The target is the bacterial ribosomal silencing factor RsfS.

Target sequence: MSQNEFINKNVDEIADNKELEFPLNIAMASAWILGNFKGINLKVLDMRKTTSLADYFVLASATNSAMANAMSDEIGKQMKRKGQTIVSKEGLHQSTDWILIDAGDIIVHIFDESSREAYDIDNLWSVPSVDIPNEYYYSDEAESTSGDEKGYF

Starting binder sequence: SEAEKKEDARLGKIYGAFLRVLQPRKEPIGELDDEAKHQRLKAKYRERAAGLLARVQAQAKKNPDFNKLANQVKALIAEIDGVISAHARRQ

Co-folded model of the target and the binder:
Amino acid sequence: MSQNEFINKNVDEIADNKELEFPLNIAMASAWILGNFKGINLKVLDMRKTTSLADYFVLASATNSAMANAMSDEIGKQMKRKGQTIVSKEGLHQSTDWILIDAGDIIVHIFDESSREAYDIDNLWSVPSVDIPNEYYYSDEAESTSGDEKGYF
Amino acid sequence: SEAEKKEDARLGKIYGAFLRVLQPRKEPIGELDDEAKHQRLKAKYRERAAGLLARVQAQAKKNPDFNKLANQVKALIAEIDGVISAHARRQ
């Protein structure tokens, strides 16, 4: 199974899961993508009960800019494939501490580790987080069971 | 007061980034063929900008420097509500 087929399959399993009501399905699929690209400290914040920018925020930290850009590029590719419009992006194409992707109903935030703490978007609103399954995080075991190709950074 | 200045700088960067990512709303809304999808996205974009305005206005009560940012968010809301109508009023 190619890396693209592996990612598409896993995204589809989450995004097409009828038990995850739109747009939570898209937020959770985004979290899976970020974890597959070795993102850490994943969070999905439920913003629906606030006067907020989106229904959900999806947060991840990246350990380097190449990883952050790869995460951002794959989010964009998968949103397009699933029929979600990327409205705008902020922080791309520079050595930046914060990438922000507005995907209509959700906003994805990718930080370097120090900026994750400094900006503290995690706590800017008092909102609950959605539980993230442990299997969303990258692991050596998941790599070996997913076939020949997996995004490693 | 130093803690307050650091918090204001932090919030200024955050709200500025949110405003910048929300700015270009005209093109995606205007290109949709499905009227129901168009209206849903338009309402959602307005709701998002209104949420940002509320937070910036709350901060402006503490620090008037945020009034410039609040005015920029109000301009975004006007654009979302109807660019042609707002443009016609300015002429």
């Amino acid at each position: 199974m190619s890396q693209n087929e592996f990612i598409n399959k896993n995204v589809d399993e989450i995004a097409d899961n009828k038990e995850l009501e739109f747009p939570l399905n898209i937020a959770m699929a985004s979290a899976w993508i970020l974890g597959n690209f070795k993102g850490i400290n994943l969070k999905v914040l439920d913003m629906r009960k606030t006067t907020s920018l989106a229904d959900y925020f999806v947060l991840a930290s990246a350990t380097n800019s190449a990883m952050a850009n790869a995460m951002s590029d794959e989010i964009g590719k998968q949103m397009k494939r699933k029929g979600q419009t990327i409205v705008s992006k902020e922080g791309l194409h520079q050595s930046t501490d914060w990438i922000l992707i507005d995907a209509g109903d959700i906003i994805v935030h990718i930080f370097d580790e120090s900026s994750r703490e400094a900006y503290d978007i995690d706590n800017l609103w008092s909102v609950p987080s959605v539980d993230i399954p442990n299997e969303y995080y990258y692991s050596d075991e998941a790599e070996s069971t997913s076939g020949d190709e997996k995004g490693y950074f | 007061s130093e803690a307050e200045k650091k918090e204001d700088a932090r919030l200024g960067k955050i709200y500025g980034a949110f405003l910048r990512v929300l700015q270009p709303r005209k093109e995606p809304i205007g290109e949709l063929d499905d009227e129901a999808k168009h209206q849903r996205l338009k309402a959602k974009y307005r709701e998002r900008a209104a949420g940002l305005l509320a937070r910036v206005q709350a901060q402006a009560k503490k620090n008037p420097d945020f009034n410039k940012l609040a005015n920029q968010v109000k301009a975004l809301i006007a654009e979302i509500d109807g660019v042609i109508s707002a443009h016609a009023r300015r002429q």

All structures and binding effects described here are computed by a model, not measured.

Q: What happens with leucine in place of Arg10, in the binder's first helix?

A: The mutant is predicted to bind far more weakly than the starting design, which serves as the reference until a mutant improves on it. Arg10 rests against target Tyr119 and hydrogen-bonds to its backbone. Leucine keeps the packing, but its side chain cannot donate a hydrogen bond, which probably accounts for the loss.

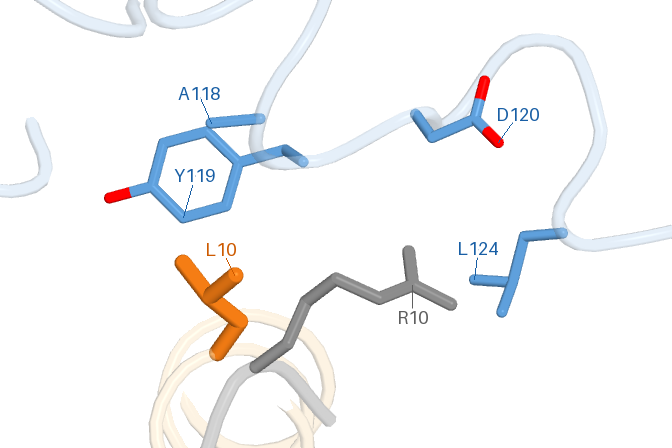
Leucine (orange) in place of binder Arg10 (gray), with target Ala118, Tyr119, Asp120 and Leu124 in blue. The close-ups each come from a single predicted structure, whose polar contacts are dashed; the text goes by what most predictions agree on, which may be fewer bonds.

Q: How does the binder fare with tryptophan in place of Val21, further along that helix?

A: It underperforms the reference in silico by a wide margin. Valine fits against target Glu90, Leu100 and Asp102, while its backbone hydrogen-bonds to target Ser88. Tryptophan retains only the Leu100 contact and the binder shifts position, suggesting that the ring is too bulky for this spot on the target's strands.

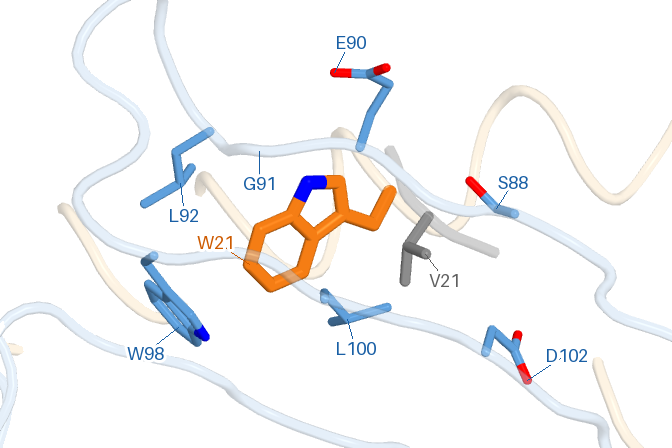
Tryptophan in place of binder Val21, near target Ser88, Glu90, Leu100 and Asp102.

Q: What does lysine in place of Phe18 do in the first helix?

A: This mutation is predicted to diminish binding greatly. Phe18 lies in a largely hydrophobic patch formed by target Leu53, Phe57, Trp98, Leu100, His109, Leu124 and Trp125. With lysine, the binder cannot be placed reliably on the target. Losing the ring and bringing a charge into such greasy surroundings are both likely to be costly.

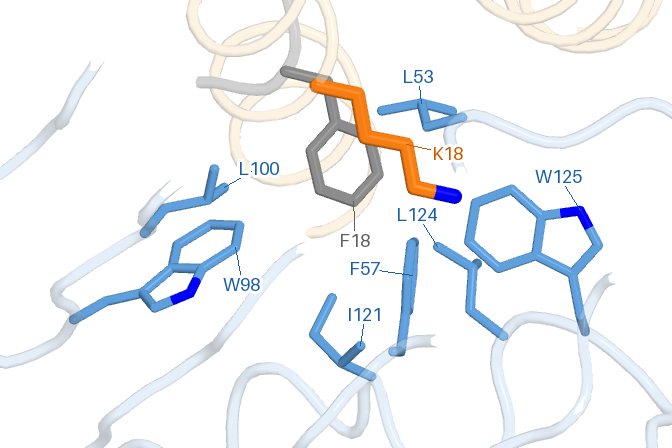
Lysine in place of binder Phe18, laid onto the reference pose among target Leu53, Phe57, Trp98 and Trp125.

Q: In the binder's second helix, what is the effect of tyrosine in place of Arg48?

A: Much weaker binding is predicted. Arg48 lies along target Leu53 and Ala54 and hydrogen-bonds to the backbone of the target's loop residues Leu53 and Gly104. The mutant has no dependable modelled pose. A rigid ring may be unable to bring a donor to that backbone as a long, flexible side chain can.

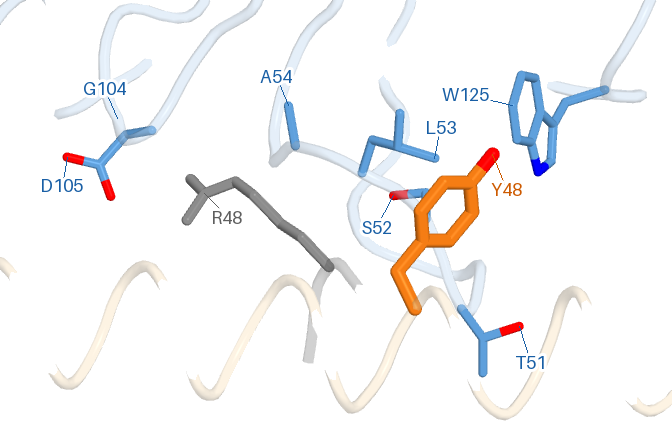
Tyrosine in place of binder Arg48, overlaid on the reference pose beside target Leu53, Ala54 and Gly104.

Q: And with alanine in place of Arg48?

A: This mutant also underperforms heavily in silico, and its position on the target is uncertain. Alanine is too small to make crowding a likely cause, so the result points to the loss of arginine's reach, packing and hydrogen bonds around target Leu53.

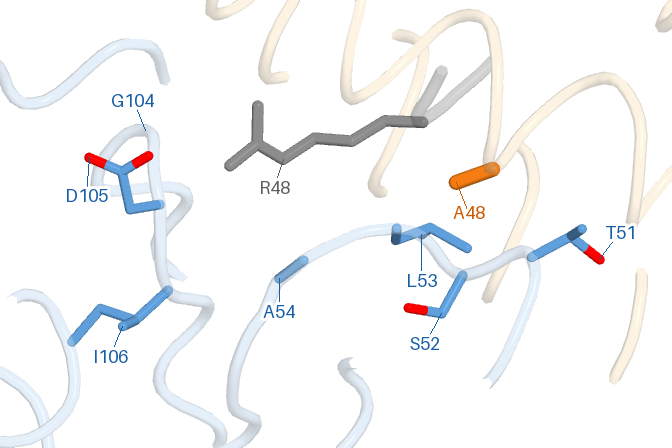
Alanine in place of binder Arg48, laid onto the reference pose near target Ser52, Leu53, Ala54 and Gly104.

Q: What about threonine in place of Arg48?

A: Again the mutant is predicted to bind far more weakly, and no trustworthy complex emerges. Threonine can donate a hydrogen bond, but its hydroxyl sits close to the helix and probably falls short of the target backbone that arginine reaches. Polarity alone does not seem to be enough.

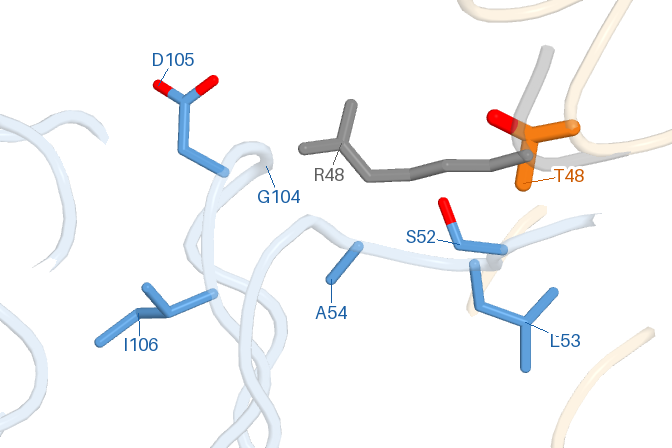
Threonine in place of binder Arg48, with target Leu53, Ala54, Gly104 and Asp105.

Q: One turn earlier in the second helix, how does histidine in place of Lys44 compare?

A: It is predicted to diminish binding sharply. Lys44 forms a salt bridge with target Asp55, whereas the mutant settles into no clear binding arrangement. Histidine is shorter and mostly uncharged at neutral pH, so it is plausibly a poor partner for this acidic loop residue.

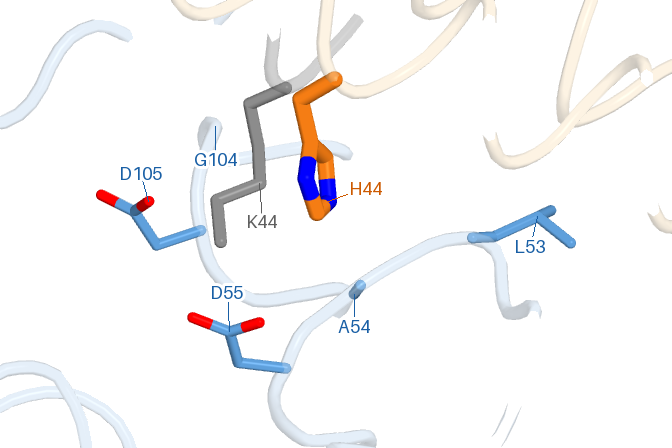
Histidine in place of binder Lys44, overlaid on the reference pose near target Asp55 and Asp105.

Q: Back in the first helix, what follows from asparagine in place of Val21?

A: In silico, the mutant underperforms by a large margin. Asparagine keeps the backbone hydrogen bond to target Ser88 and the contact with Leu100, and adds hydrogen bonds to Ser88 and Asp102, but valine's packing against Glu90 and Asp102 is gone. Elsewhere, binder Leu22 leaves target Leu53 and binder Arg48 meets target Ile107. The new bonds may not repay the cost of stripping water from an amide where a nonpolar group fits.

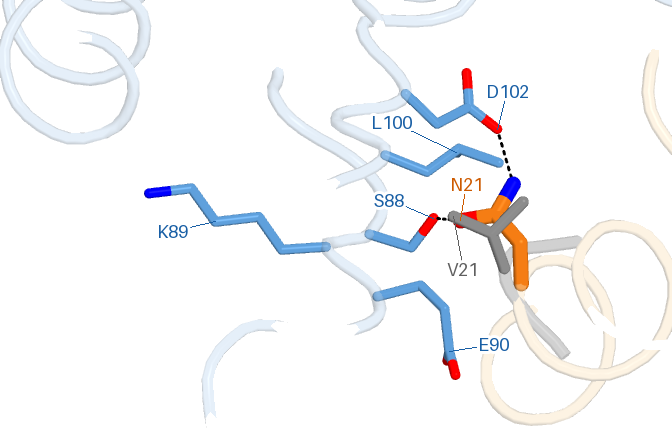
Asparagine in place of binder Val21, with target Ser88, Glu90, Leu100 and Asp102.

Q: How does the binder respond to aspartate in place of Ala17, also in the first helix?

A: It is predicted to bind much more weakly, so the starting design is still the reference. Alanine's methyl group sits against target Trp98, and with aspartate no reliable pose is found. A larger, negatively charged group is probably hard to accommodate against that aromatic ring.

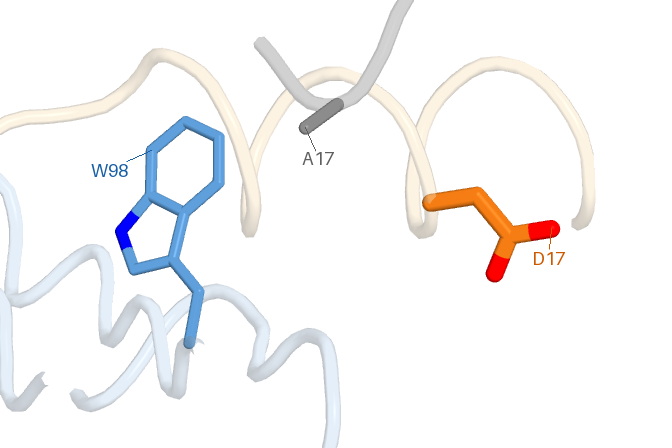
Aspartate in place of binder Ala17, laid onto the reference pose beside target Trp98.

Q: What happens with arginine in place of Pro24, late in the first helix?

A: The mutation is predicted to boost binding greatly, and this mutant becomes the reference. Proline makes no lasting target contact, while arginine lies against target Ser88 and forms a salt bridge with Glu90. Binder Arg25 gains hydrogen bonds to the backbone of target Leu53 and Gly104, as does binder Arg10 to that of target Asp120, although binder Phe18 loses target Leu100. The benefit may owe as much to removing proline, which strains helices, as to arginine's own contacts.

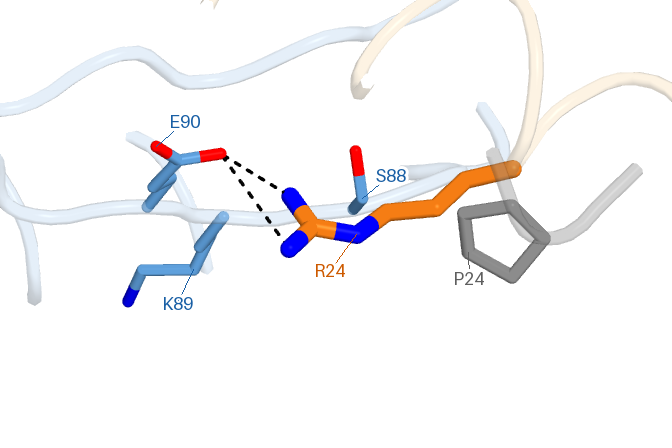
Arginine in place of binder Pro24, with target Ser88, Lys89 and Glu90.

Q: With Arg24 carried forward, what does methionine in place of Ile14 do in the first helix?

A: The mutant underperforms the new reference in silico. Methionine keeps isoleucine's contacts with target Trp98, Tyr119 and Ile121 and adds Leu124. Binder Phe18 gains target Ile121, but binder Arg10 loses its bond to the backbone of target Asp120. That loss, or the cost of ordering a more flexible side chain, may outweigh the added packing.

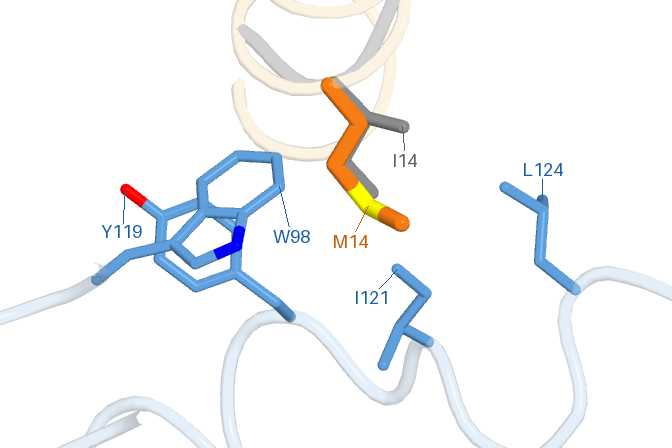
Methionine in place of binder Ile14, among target Trp98, Tyr119, Ile121 and Leu124.

Q: What is the result of lysine in place of Arg55, in the second helix?

A: Predicted binding is about the same, and the mutation is not kept. Lysine still leans on target Trp125 but lacks arginine's hydrogen bond to the backbone of target Leu124. Meanwhile, binder Ile14 trades target Trp98 for Leu124, and binder Glu47 meets target Thr51. The hydrogen bond seems either dispensable or offset by these adjustments.

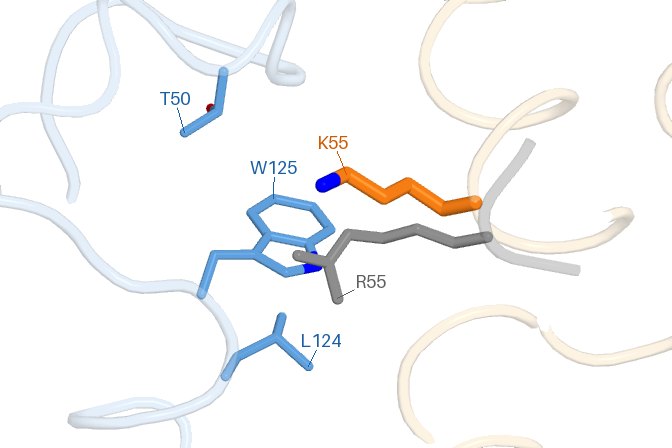
Lysine in place of binder Arg55, with target Thr50, Leu124 and Trp125.

Q: How does asparagine in place of Arg24 fare in the first helix?

A: It performs on a par with the reference in silico, and Arg24 stays. Asparagine only grazes target Val87, Ser88 and Glu90, so the salt bridge is gone. Nearby contacts reshuffle: binder Phe18, for example, exchanges target Trp98 for Leu100 and His109. Since such different side chains do comparably well, the earlier gain probably comes mainly from removing proline.

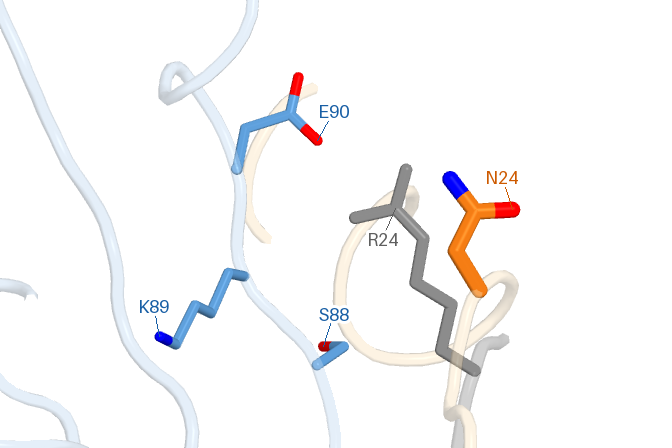
Asparagine in place of binder Arg24, near target Ser88, Lys89 and Glu90.

Q: What does glutamine in place of Arg48 do in the second helix?

A: Little change in binding is predicted, and the reference keeps Arg48. Glutamine preserves the packing and backbone hydrogen bond at target Leu53, while giving up arginine's other contacts, including a salt bridge with target Asp55. A flexible donor that reaches Leu53 may therefore suffice. However, tyrosine, alanine and threonine were tested with Pro24 present, and binder Arg25's newer bonds to the same target loops could make this position more forgiving.

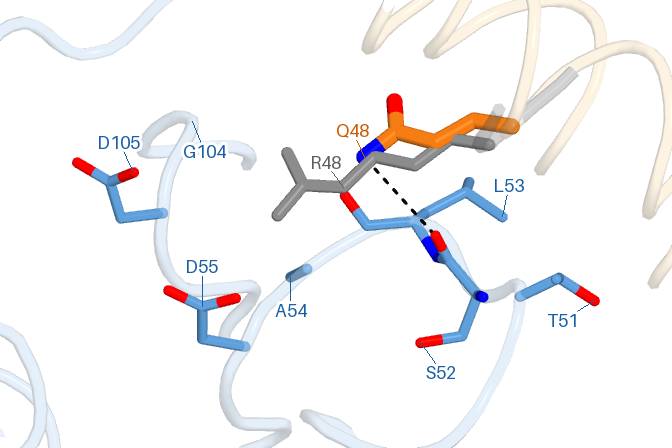
Glutamine in place of binder Arg48, with target Ser52, Leu53, Asp55 and Gly104.

Q: What comes of glutamate in place of Leu11, in the first helix?

A: This mutation is predicted to diminish binding. Leucine only brushes target Leu124, and glutamate makes no persistent contact. Binder Arg10 loses its bond to the backbone of target Asp120 and binder Arg20 its packing against target Glu90, while binder Arg55 gains packing against target Leu124. The direct contacts do not explain the result, so the effect may be indirect.

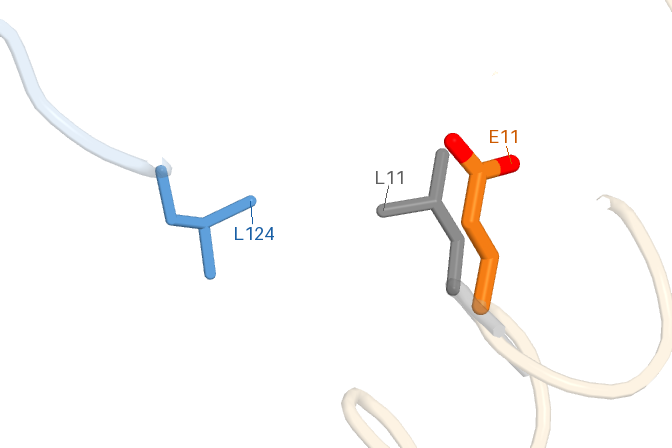
Glutamate in place of binder Leu11, beside target Leu124.

Q: In the same helix, how does tyrosine in place of Arg20 compare?

A: The mutant is predicted to bind more weakly. Arg20 both lies against target Glu90 and forms a salt bridge with it. Tyrosine keeps only the packing, and binder Arg25 no longer rests against target Gly104. A positive charge appears useful opposite this glutamate.

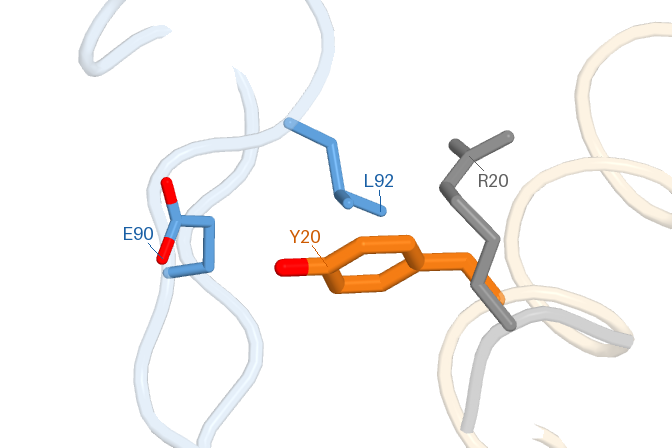
Tyrosine in place of binder Arg20, with target Glu90 and Leu92.

Q: What happens with tyrosine in place of Pro28, further along the first helix?

A: The mutant outperforms the reference in silico and takes over that role. Proline has no stable contact, whereas tyrosine lies against target Thr85 and Val87. The gain comes despite losing binder Arg24's salt bridge to target Glu90 and some packing by binder Arg25 and Arg48. The ring plausibly helps by covering more surface, though its contribution cannot be separated from that of removing proline.

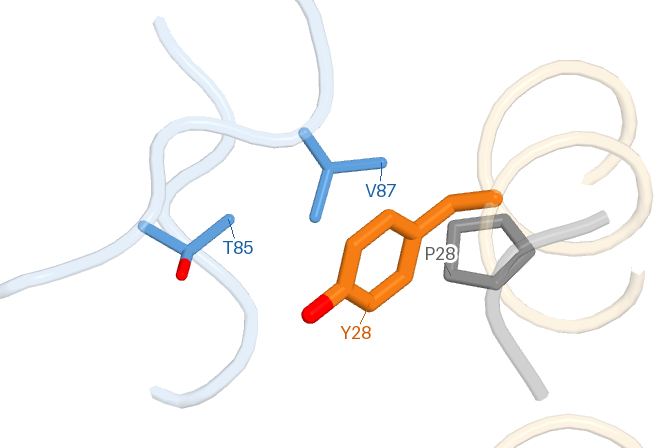
Tyrosine in place of binder Pro28, with target Thr85 and Val87.

Q: With Arg24 and Tyr28 carried forward, what does valine in place of Phe18 do in the first helix?

A: Weaker binding is predicted, so Phe18 stays. In the reference its ring touches target Leu53, Phe57, Leu124 and Trp125, while valine reaches only Leu53. Among other shifts, target Glu90's salt bridge passes from binder Arg20 to Arg24, and binder Arg55 loses its bond to the backbone of target Leu124. Valine is suitably nonpolar but apparently too small to fill the patch.

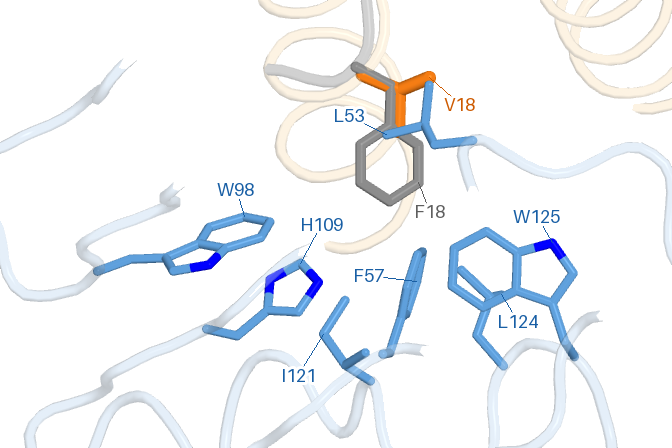
Valine in place of binder Phe18, among target Leu53, Phe57, Leu124 and Trp125.

The best design overall has arginine in place of Pro24 and tyrosine in place of Pro28. It is predicted to bind far more tightly than the starting design, and its interface is modelled with confidence.

Final binder sequence: SEAEKKEDARLGKIYGAFLRVLQRRKEYIGELDDEAKHQRLKAKYRERAAGLLARVQAQAKKNPDFNKLANQVKALIAEIDGVISAHARRQ

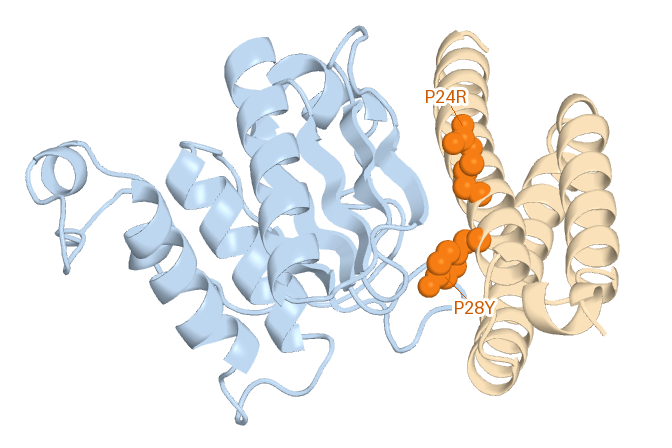
The whole final complex, with the target in pale blue, the binder in pale orange and the side chains that differ from the start as orange spheres.

Against RsfS, the predictions favor a nonpolar strip on the binder's first helix, with each side chain sized to its site. That means a large aromatic at position 18 for the patch around target Leu53, Phe57 and Trp125, a compact valine at 21 against target Leu100, and isoleucine at 14 and a small alanine at 17 against target Trp98. Tyrosine at 28 extends the strip to target Thr85 and Val87.

Around it, they favor long polar side chains that reach the target's backbone or acidic residues: binder Arg10 at target Tyr119, binder Arg20 at target Glu90, and binder Lys44 near target Asp55 or Asp105. Binder position 48 suits arginine, or glutamine at least when Arg24 is present, bonding to the backbone of target Leu53. Binder Arg25 engages the same loop but is untested by mutation. There is more latitude at binder position 55, which accepts lysine, and at 24, which accepts asparagine.

On the binder, the predictions disfavor proline at 24 and 28, charge at 17 or 18, a small side chain at 18, a bulky or polar one at 21, a short or rigid one at 48, and glutamate at 11.